Target, a bacterial SCP orthologue domain-containing protein: MQGRTALAGWVGGDRERSTVATAVRYSLEELGLVAPGRSVEVRVPPYGAVQVIAGQVHRRGTPPNVVEMSADTWLALVVGELGWDEALSSGSVSASGGRSDLTPYLPLMRSPR

Starting antibody Fv, heavy and light variable domains: VH: QVQLQESGPGLVKPSETLSLTCTVSGFSDFLYRLHWVRQAPGKGLEWLGVIVTDAYRYYNTPFTSRLTISVDTSKNQFSLKLSSVTAADTAVYYCARQDMTGDMHWGQGTLVTVSS VL: EIVLTQSPDFQSVTPKEKVTITCRASQSVSFYLHWYQQKPDQSPKLLIKHASILVSGIPSRFSGSGSGTDFTLTINSLEAEDAATYYCQQSLGNPWTFGQGTKLEIK

Computed backbone of the complex, before any changes:
Amino acid sequence: MQGRTALAGWVGGDRERSTVATAVRYSLEELGLVAPGRSVEVRVPPYGAVQVIAGQVHRRGTPPNVVEMSADTWLALVVGELGWDEALSSGSVSASGGRSDLTPYLPLMRSPR
Amino acid sequence: QVQLQESGPGLVKPSETLSLTCTVSGFSDFLYRLHWVRQAPGKGLEWLGVIVTDAYRYYNTPFTSRLTISVDTSKNQFSLKLSSVTAADTAVYYCARQDMTGDMHWGQGTLVTVSS
Amino acid sequence: EIVLTQSPDFQSVTPKEKVTITCRASQSVSFYLHWYQQKPDQSPKLLIKHASILVSGIPSRFSGSGSGTDFTLTINSLEAEDAATYYCQQSLGNPWTFGQGTKLEIK
Repeated sequence: MQGRTALAGWVGGDRERSTVATAVRYSLEELGLVAPGRSVEVRVPPYGAVQVIAGQVHRRGTPPNVVEMSADTWLALVVGELGWDEALSSGSVSASGGRSDLTPYLPLMRSPR
Repeated sequence: QVQLQESGPGLVKPSETLSLTCTVSGFSDFLYRLHWVRQAPGKGLEWLGVIVTDAYRYYNTPFTSRLTISVDTSKNQFSLKLSSVTAADTAVYYCARQDMTGDMHWGQGTLVTVSS
Repeated sequence: EIVLTQSPDFQSVTPKEKVTITCRASQSVSFYLHWYQQKPDQSPKLLIKHASILVSGIPSRFSGSGSGTDFTLTINSLEAEDAATYYCQQSLGNPWTFGQGTKLEIK
């Protein structure tokens, strides 16, 4: 299943595991392309994780910042249905470390207009 | 900005196919999300189905054998066909577009009466 | 299918009073709960999205709260123009479902 097709299914309300998994992996890969780096780890268990955003890392190369959320929260952020500040204030996103703001890179899949 | 207008016959005979068209301006979004919803006279809202781009369709369970939702992007038209109608299908039919922020933009609705 | 049950079904209220309408989901819908207003012979109008976000252009007397299974729509100082039927609706997954509606009338 292609990532764009899976994302369309999720937007339309499809919650089948394969659709959600494909949509999450596709969008995490897109974030990695838009925001390359290793200072933040974005985790969407159980489907995947990506390291993103240029910046400082721990002495062993691990990201100092971790952001974790459900697939539903992640995909809502990806398509612009949910804002980053709203997700944080509602407890839908768990963030640790000094810098974890994804606002500059969201939404990922807006119309270019 | 987004405007939707339903059109089609207001009277349909039992056992025939109800056919409606929704004309949508602003049909340029990457992930357009188009819904059909109906409301029988004096009753609540009933969601019928959705189309997302030309890639995903879902029909509410009672309608899976009778309902077809389609899109013609060259005409900015979104269509509903409901086959084998009965008096129970008499309702106001709405088309609606969900934008990227989750806001919904509704057409004015069109009453379809199923009667002999 | 996720069933949404509203309370009350009907309420006759005095202008300027505070009105509370509840919506209970048969299973968690997270924050994917929305509120609509529908006046006679009109299309539904979205008031509140994602449980608590006021849609642009909607008067600030409307507010929403809740998450998971229990949600509330509040009208803090009822106006005569608020006479309408109100629906909750969930969008967590297919099929989308609506509550049965709450009709508000003005005394």

The site combined helical and loop surfaces. On one side, the target helix from Arg4 to Gly12 led into a loop bearing Gly13, Asp14 and Arg15. On the other, helical Asp72, Thr73, Ala76 and Val79 led into the loop from Gly80 to Leu82. Tyr26, Glu86, Met109 and Pro112 completed the surface. Numbering is sequential along each chain and follows no antibody scheme.

All structures here were predicted, and every change in binding was computed from them rather than measured. Each candidate was made from, and compared with, the best design up to that point, called the parent.

The first candidate combined heavy A55I in CDR-H2 with light L92Y in CDR-L3. The starting design could not be placed reliably on the target, so neither old residue had contacts to compare. Predicted affinity rose, and both mutations were carried forward. Heavy Ile55 lay against target Arg4, Thr5 and Ala8, while light Tyr92 hydrogen-bonded through its backbone to target Arg15. Isoleucine plausibly covered helix surface that alanine was too short to reach. The bond at light 92 did not involve the tyrosine ring, but because the mutations came together, neither can be given the credit alone.

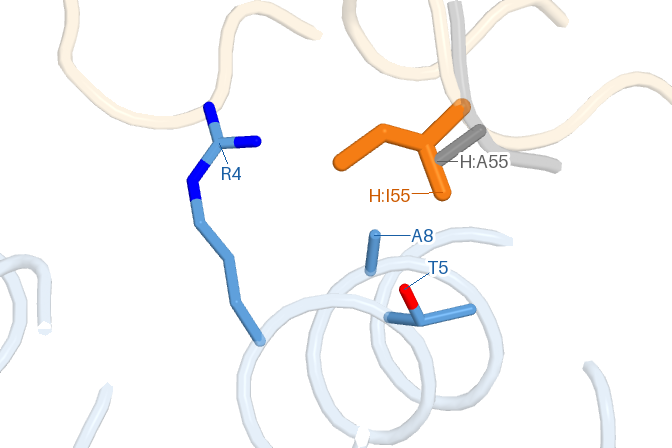
Heavy A55I beside target Arg4, Thr5 and Ala8, with the old side chain in gray, the new one in orange and target residues in blue. Here and below, any dashes link polar atoms that lie close in one sampled model; the description keeps to bonds found in a majority of the models.

Heavy Y56Q changed the neighboring CDR-H2 residue, a tyrosine that lay across target Ala8, Gly9, Gly12 and Asp14. The modelled interaction got much weaker, and the parent was kept. The candidate had no dependable pose from which to read new contacts. Alanine and glycines leave a flat, exposed patch on a helix, well suited to the face of an aromatic ring. A flexible, polar glutamine probably could not cover it in the same way.

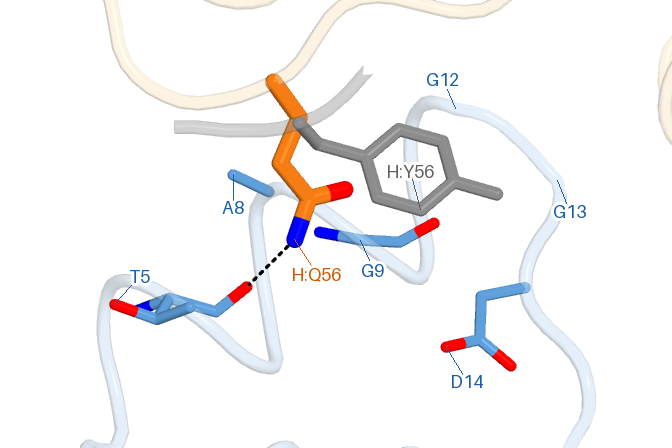
Heavy Y56Q with target Thr5, Ala8, Gly9, Gly12, Gly13 and Asp14.

In CDR-L1, light Y32D replaced a tyrosine that rested on target Trp10 and Asp72 and hydrogen-bonded to the backbone of Asp72. Predicted affinity fell sharply, so the mutation was dropped. The position of the antibody on the target again became uncertain. Aspartate removed the ring next to Trp10 and would have brought a negative charge close to Asp72, and either change could have been costly.

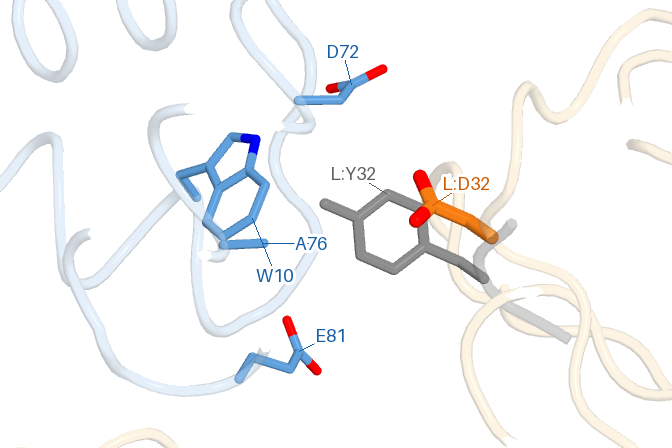
Light Y32D with target Trp10, Asp72, Ala76 and Glu81.

Light Y32F altered the same tyrosine, keeping the ring that met target Trp10 and Asp72 and removing its hydroxyl. This candidate was expected to be a much stronger binder and became the parent. Light Phe32 still packed against both target residues, without the hydrogen bond. Taken with the aspartate result, this suggested that the ring was the useful part. A hydroxyl must shed water to enter an interface, and here its bond may not have repaid that cost.

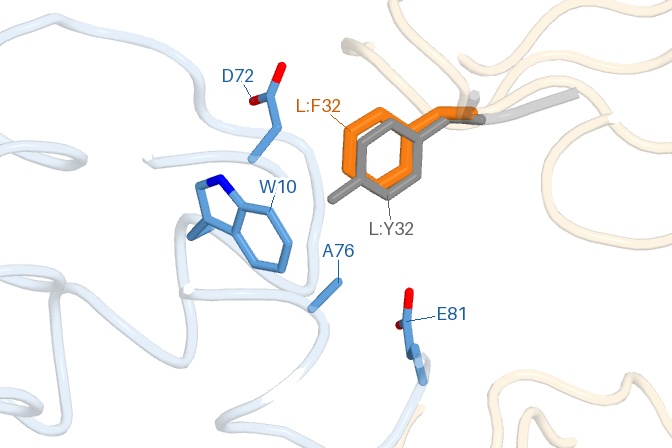
Light Y32F among target Trp10, Asp72, Ala76 and Glu81.

Heavy L31T shortened a CDR-H1 side chain that touched target Leu7 and Ala8. Predicted affinity was far lower, and leucine stayed. Heavy Thr31 made no consistent contact with the target, the antibody shifted, and neighboring heavy Phe30 came away from target Arg4, Met109 and Pro112. Leucine seems to have supplied the nonpolar reach that held this loop against the helix, which the smaller, more polar threonine lacked.

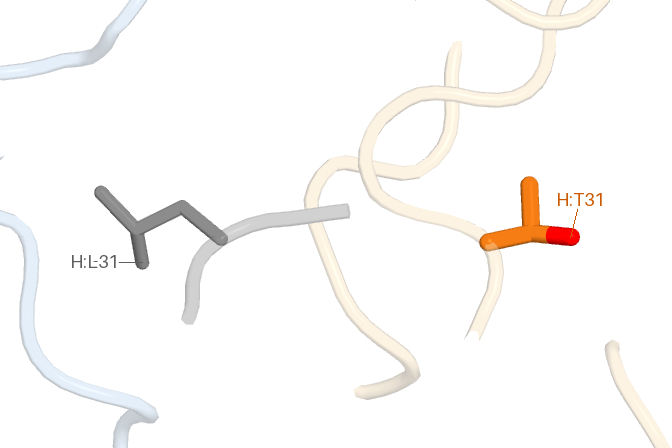
Heavy L31T, with the old binder laid onto the new pose and no target residue near enough to draw.

Light G93E added an acidic side chain in CDR-L3, where glycine only grazed target Gly13 and Arg15. The modelled interaction weakened, and the candidate was set aside. Light Glu93 made the same marginal contacts and formed no salt bridge with Arg15. The contacts do not explain the loss, although glycine may have allowed a loop shape less accessible to glutamate.

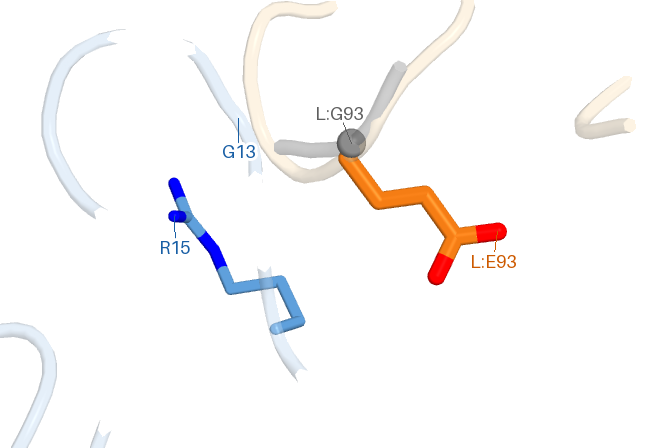
Light G93E near target Gly13 and Arg15.

The next candidate paired heavy V52Y with light S91N. Heavy Val52, in CDR-H2, sat against target Ala8 and Val11, and light Ser91, in CDR-L3, made a backbone hydrogen bond to target Arg15. Predicted affinity fell, and neither mutation was kept. In a shifted pose, heavy Tyr52 touched target Val11, Val79 and Met109, and both new residues hydrogen-bonded to target Glu81. Heavy Arg33, Tyr56 and Tyr58 also gained contacts, but heavy Phe30 lost target Arg4 and Met109, and heavy Leu31 lost target Leu7. The new bonds apparently did not make up for the disturbed CDR-H1 packing, though the effects of the two mutations could not be separated.

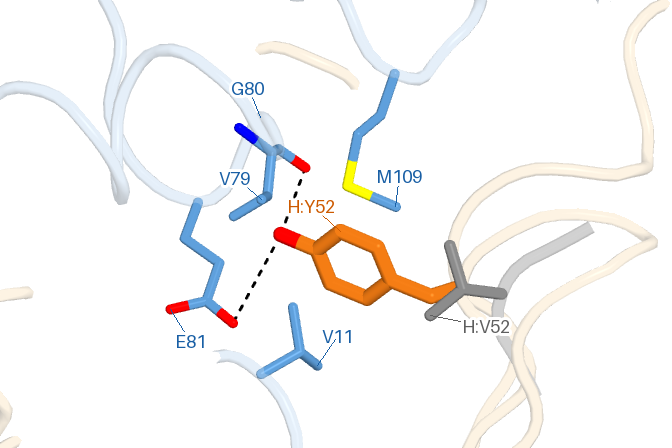
Heavy V52Y with target Val11, Val79, Gly80, Glu81 and Met109, the old binder laid onto the new pose.

Heavy R33E reversed the charge of a CDR-H1 arginine that touched target Val11 and formed a salt bridge with target Glu81. The result was expected to be a weaker binder, leaving the parent in place. Heavy Glu33 kept the Val11 contact and paired with target Arg110 instead. CDR-H3 gained contacts at target Gly80 and Glu81, while light His50 lost its hydrogen bond to Glu81. Salt bridges are not interchangeable, and the arrangement of arginine and histidine around Glu81 was probably worth more than its replacement.

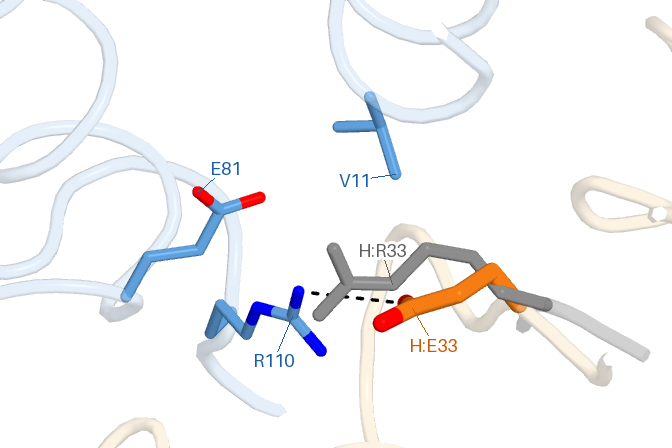
Heavy R33E with target Val11, Glu81 and Arg110.

Light N94T changed a CDR-L3 asparagine that hydrogen-bonded to the backbone of target Gly12, lay against target Gly13 and shared a backbone-to-backbone bond with it. Predicted affinity fell steeply, and asparagine was retained. Light Thr94 only brushed those glycines. New contacts appeared elsewhere, including a salt bridge from light Lys49 to target Glu86, but heavy Leu31 left target Leu7 and Ala8, and heavy Tyr56 left target Asp14. The asparagine's hold on exposed backbone may therefore have helped position the heavy chain too.

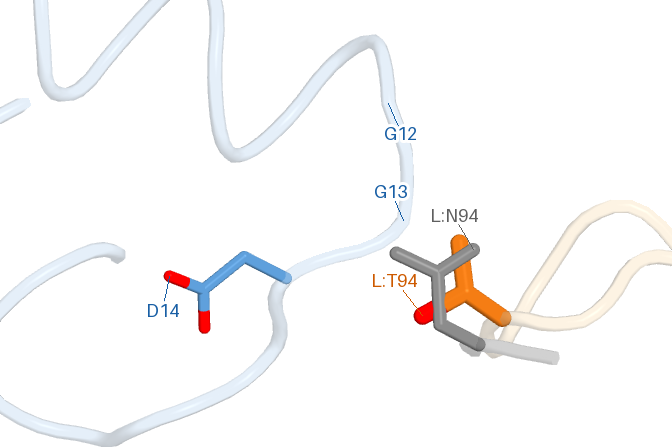
Light N94T beside target Gly12, Gly13 and Asp14.

Light N94K put a long, positively charged side chain in place of the same asparagine at target Gly12 and Gly13. Predicted affinity was lower than the parent's, and the mutation was not adopted. Light Lys94 still packed against Gly13, but the hydrogen bonds were gone. The heavy chain gained contacts with target Val79 and Pro107, while the antibody lost others at target Asp14, Ala76 and Glu81. Neither threonine nor lysine reproduced the asparagine's bonding, which suggested that the length and geometry of its amide mattered.

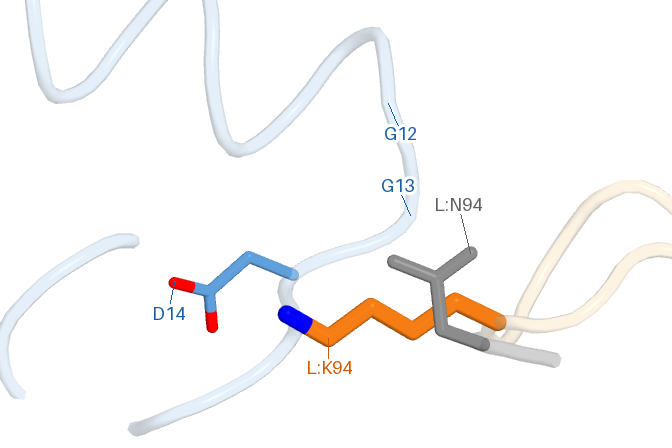
Light N94K beside target Gly12, Gly13 and Asp14.

In CDR-H3, heavy G102R introduced a positive charge where glycine had made glancing contact with target Glu81. Predicted affinity was essentially unchanged, and the parent stood. Heavy Arg102 found no stable partner on the target. Heavy Leu31 and Met100 picked up packing on target Val79, and Met100 on target Pro107, but light His50 lost its bond to Glu81. These changes may have roughly cancelled.

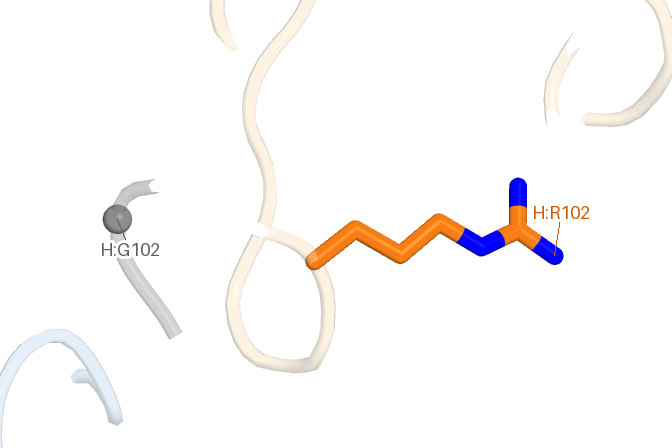
Heavy G102R, with the old binder superposed on the new pose and no target residue close enough to show.

Heavy T101R placed arginine one position earlier, where threonine lightly touched target Gly80 and Glu81. The modelled interaction stayed about as strong, and the mutation was not carried forward. Heavy Arg101 remained at the fringe of the same residues, while heavy Tyr56 lost contact with target Ala8 and light His50 lost its bond to Glu81. At neither CDR-H3 position was a nearby acid enough to give arginine a salt bridge.

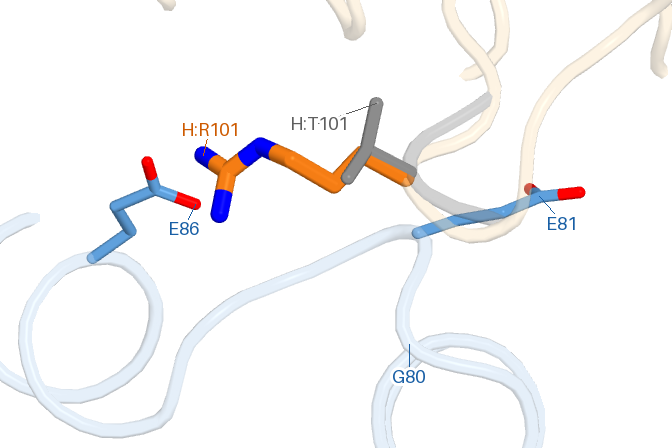
Heavy T101R with target Gly80, Glu81 and Glu86.

Light F31Y added a hydroxyl to a CDR-L1 ring seated on target Asp72, Thr73 and Ala76. Predicted affinity fell, so phenylalanine stayed. Light Tyr31 gave up that packing and only skimmed target Ser92. The hydroxyl may have been too bulky or too polar for the place the ring had occupied on the helix.

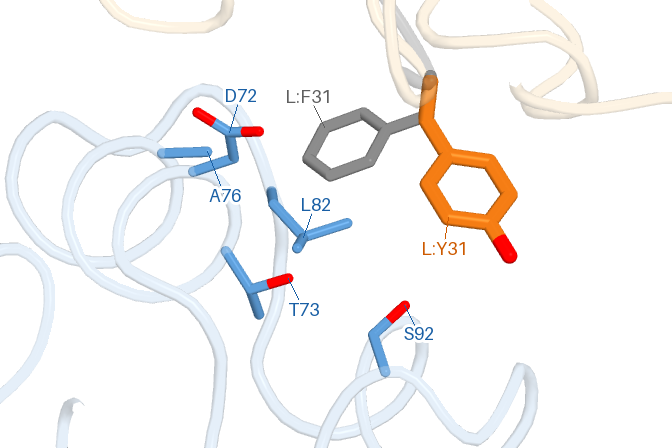
Light F31Y with target Asp72, Thr73, Ala76, Leu82 and Ser92.

Heavy I55W enlarged the CDR-H2 isoleucine, which in this parent contacted target Thr5 and Ala8. The candidate was expected to be a weaker binder and was passed over. Heavy Trp55 reached target Ala8 and Met109 in a shifted pose. Heavy Phe30 lost target Arg4 and Met109, heavy Leu31 lost target Leu7, and heavy Asp103 came close to the like-charged target Glu86. Despite some added packing elsewhere, the indole was probably too large to fit without moving the antibody.

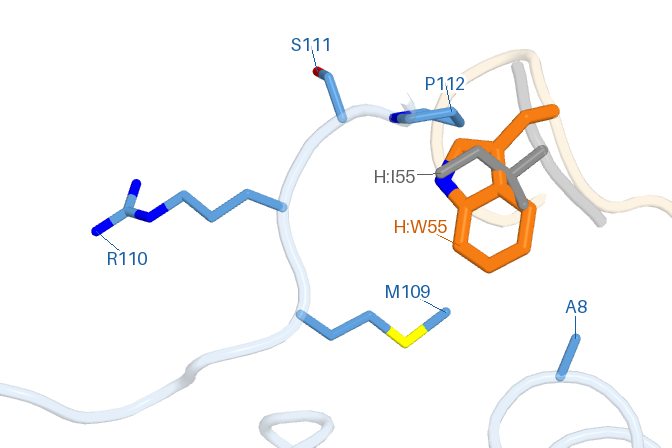
Heavy I55W with target Ala8, Met109, Arg110, Ser111 and Pro112, the old binder laid onto the new pose.

Light F31H and light N94D were tried together, changing the ring on target Asp72, Thr73 and Ala76 and the amide at target Gly12 and Gly13. The modelled interaction became far weaker, and both were dropped. No reliable pose emerged. Histidine is more polar than phenylalanine, and aspartate exchanges a hydrogen-bond donor for a negative charge near target Asp14. Either mutation, or both, could have been responsible.

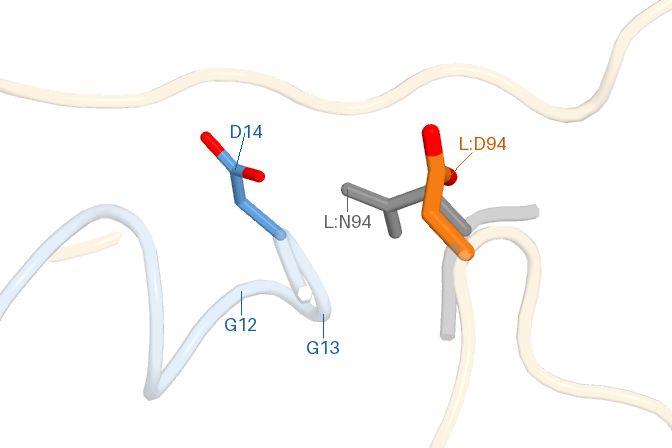
Light N94D with target Gly12, Gly13 and Asp14.

Heavy F30Y added a hydroxyl to the CDR-H1 ring that lay among target Arg4, Met109 and Pro112. Predicted affinity was higher, and this candidate became the parent. Heavy Tyr30 preserved that packing and gained a hydrogen bond from its backbone to Arg4. Since the bond did not use the hydroxyl, the benefit may have been indirect, through a small adjustment in how the loop sat.

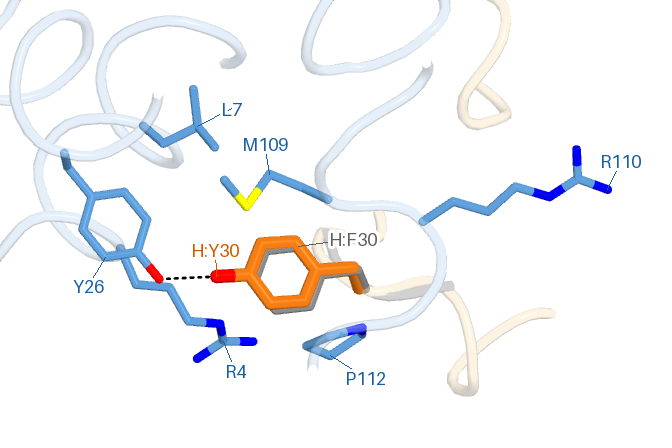
Heavy F30Y with target Arg4, Leu7, Tyr26, Met109, Arg110 and Pro112.

That candidate was the best of the series. It carried heavy F30Y and A55I with light Y32F and L92Y, had a confidently modelled interface, and was expected to be a far stronger binder than the start.

Its sequence: VH: QVQLQESGPGLVKPSETLSLTCTVSGFSDYLYRLHWVRQAPGKGLEWLGVIVTDIYRYYNTPFTSRLTISVDTSKNQFSLKLSSVTAADTAVYYCARQDMTGDMHWGQGTLVTVSS VL: EIVLTQSPDFQSVTPKEKVTITCRASQSVSFFLHWYQQKPDQSPKLLIKHASILVSGIPSRFSGSGSGTDFTLTINSLEAEDAATYYCQQSYGNPWTFGQGTKLEIK

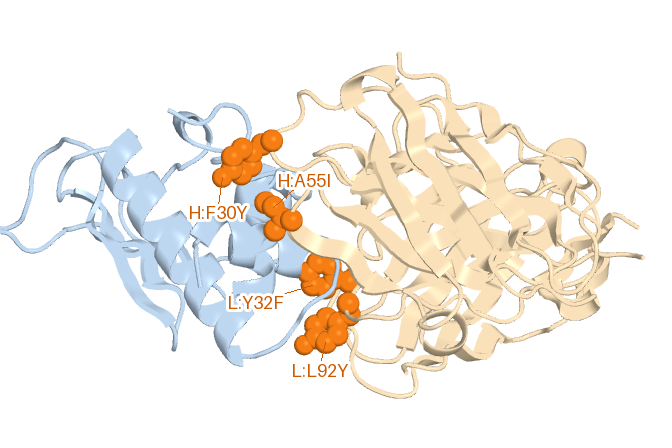
The whole final complex, with the target in pale blue, the binder in pale orange and side chains that differ from the start as orange spheres.

Along the target helix from Arg4 to Gly12, the predictions favored close packing by the heavy chain: tyrosine at 30, leucine at 31, a medium-sized aliphatic residue such as isoleucine at 55, and an aromatic ring at 56 over the glycine-rich patch. Heavy Val52 belonged to this surface too, though it was only varied as part of a pair. Around target Trp10, Asp72 and Ala76, they favored phenylalanine over tyrosine at light 31 and 32. The preferred polar contacts were heavy Arg33 and light His50 with target Glu81, light Asn94 with the backbone of target Gly12 and Gly13, and the backbone of light 91 and 92 with target Arg15, with glycine kept at light 93.

The predictions went against exchanging packing residues for smaller polar ones, placing tryptophan at heavy 55, replacing light Asn94, and putting acids at heavy 33, light 32 or light 93. Arginine at heavy 101 or 102 brought no predicted gain. Every candidate that pulled heavy 30 or 31 away from the target helix had lower predicted affinity, whatever contacts it gained elsewhere.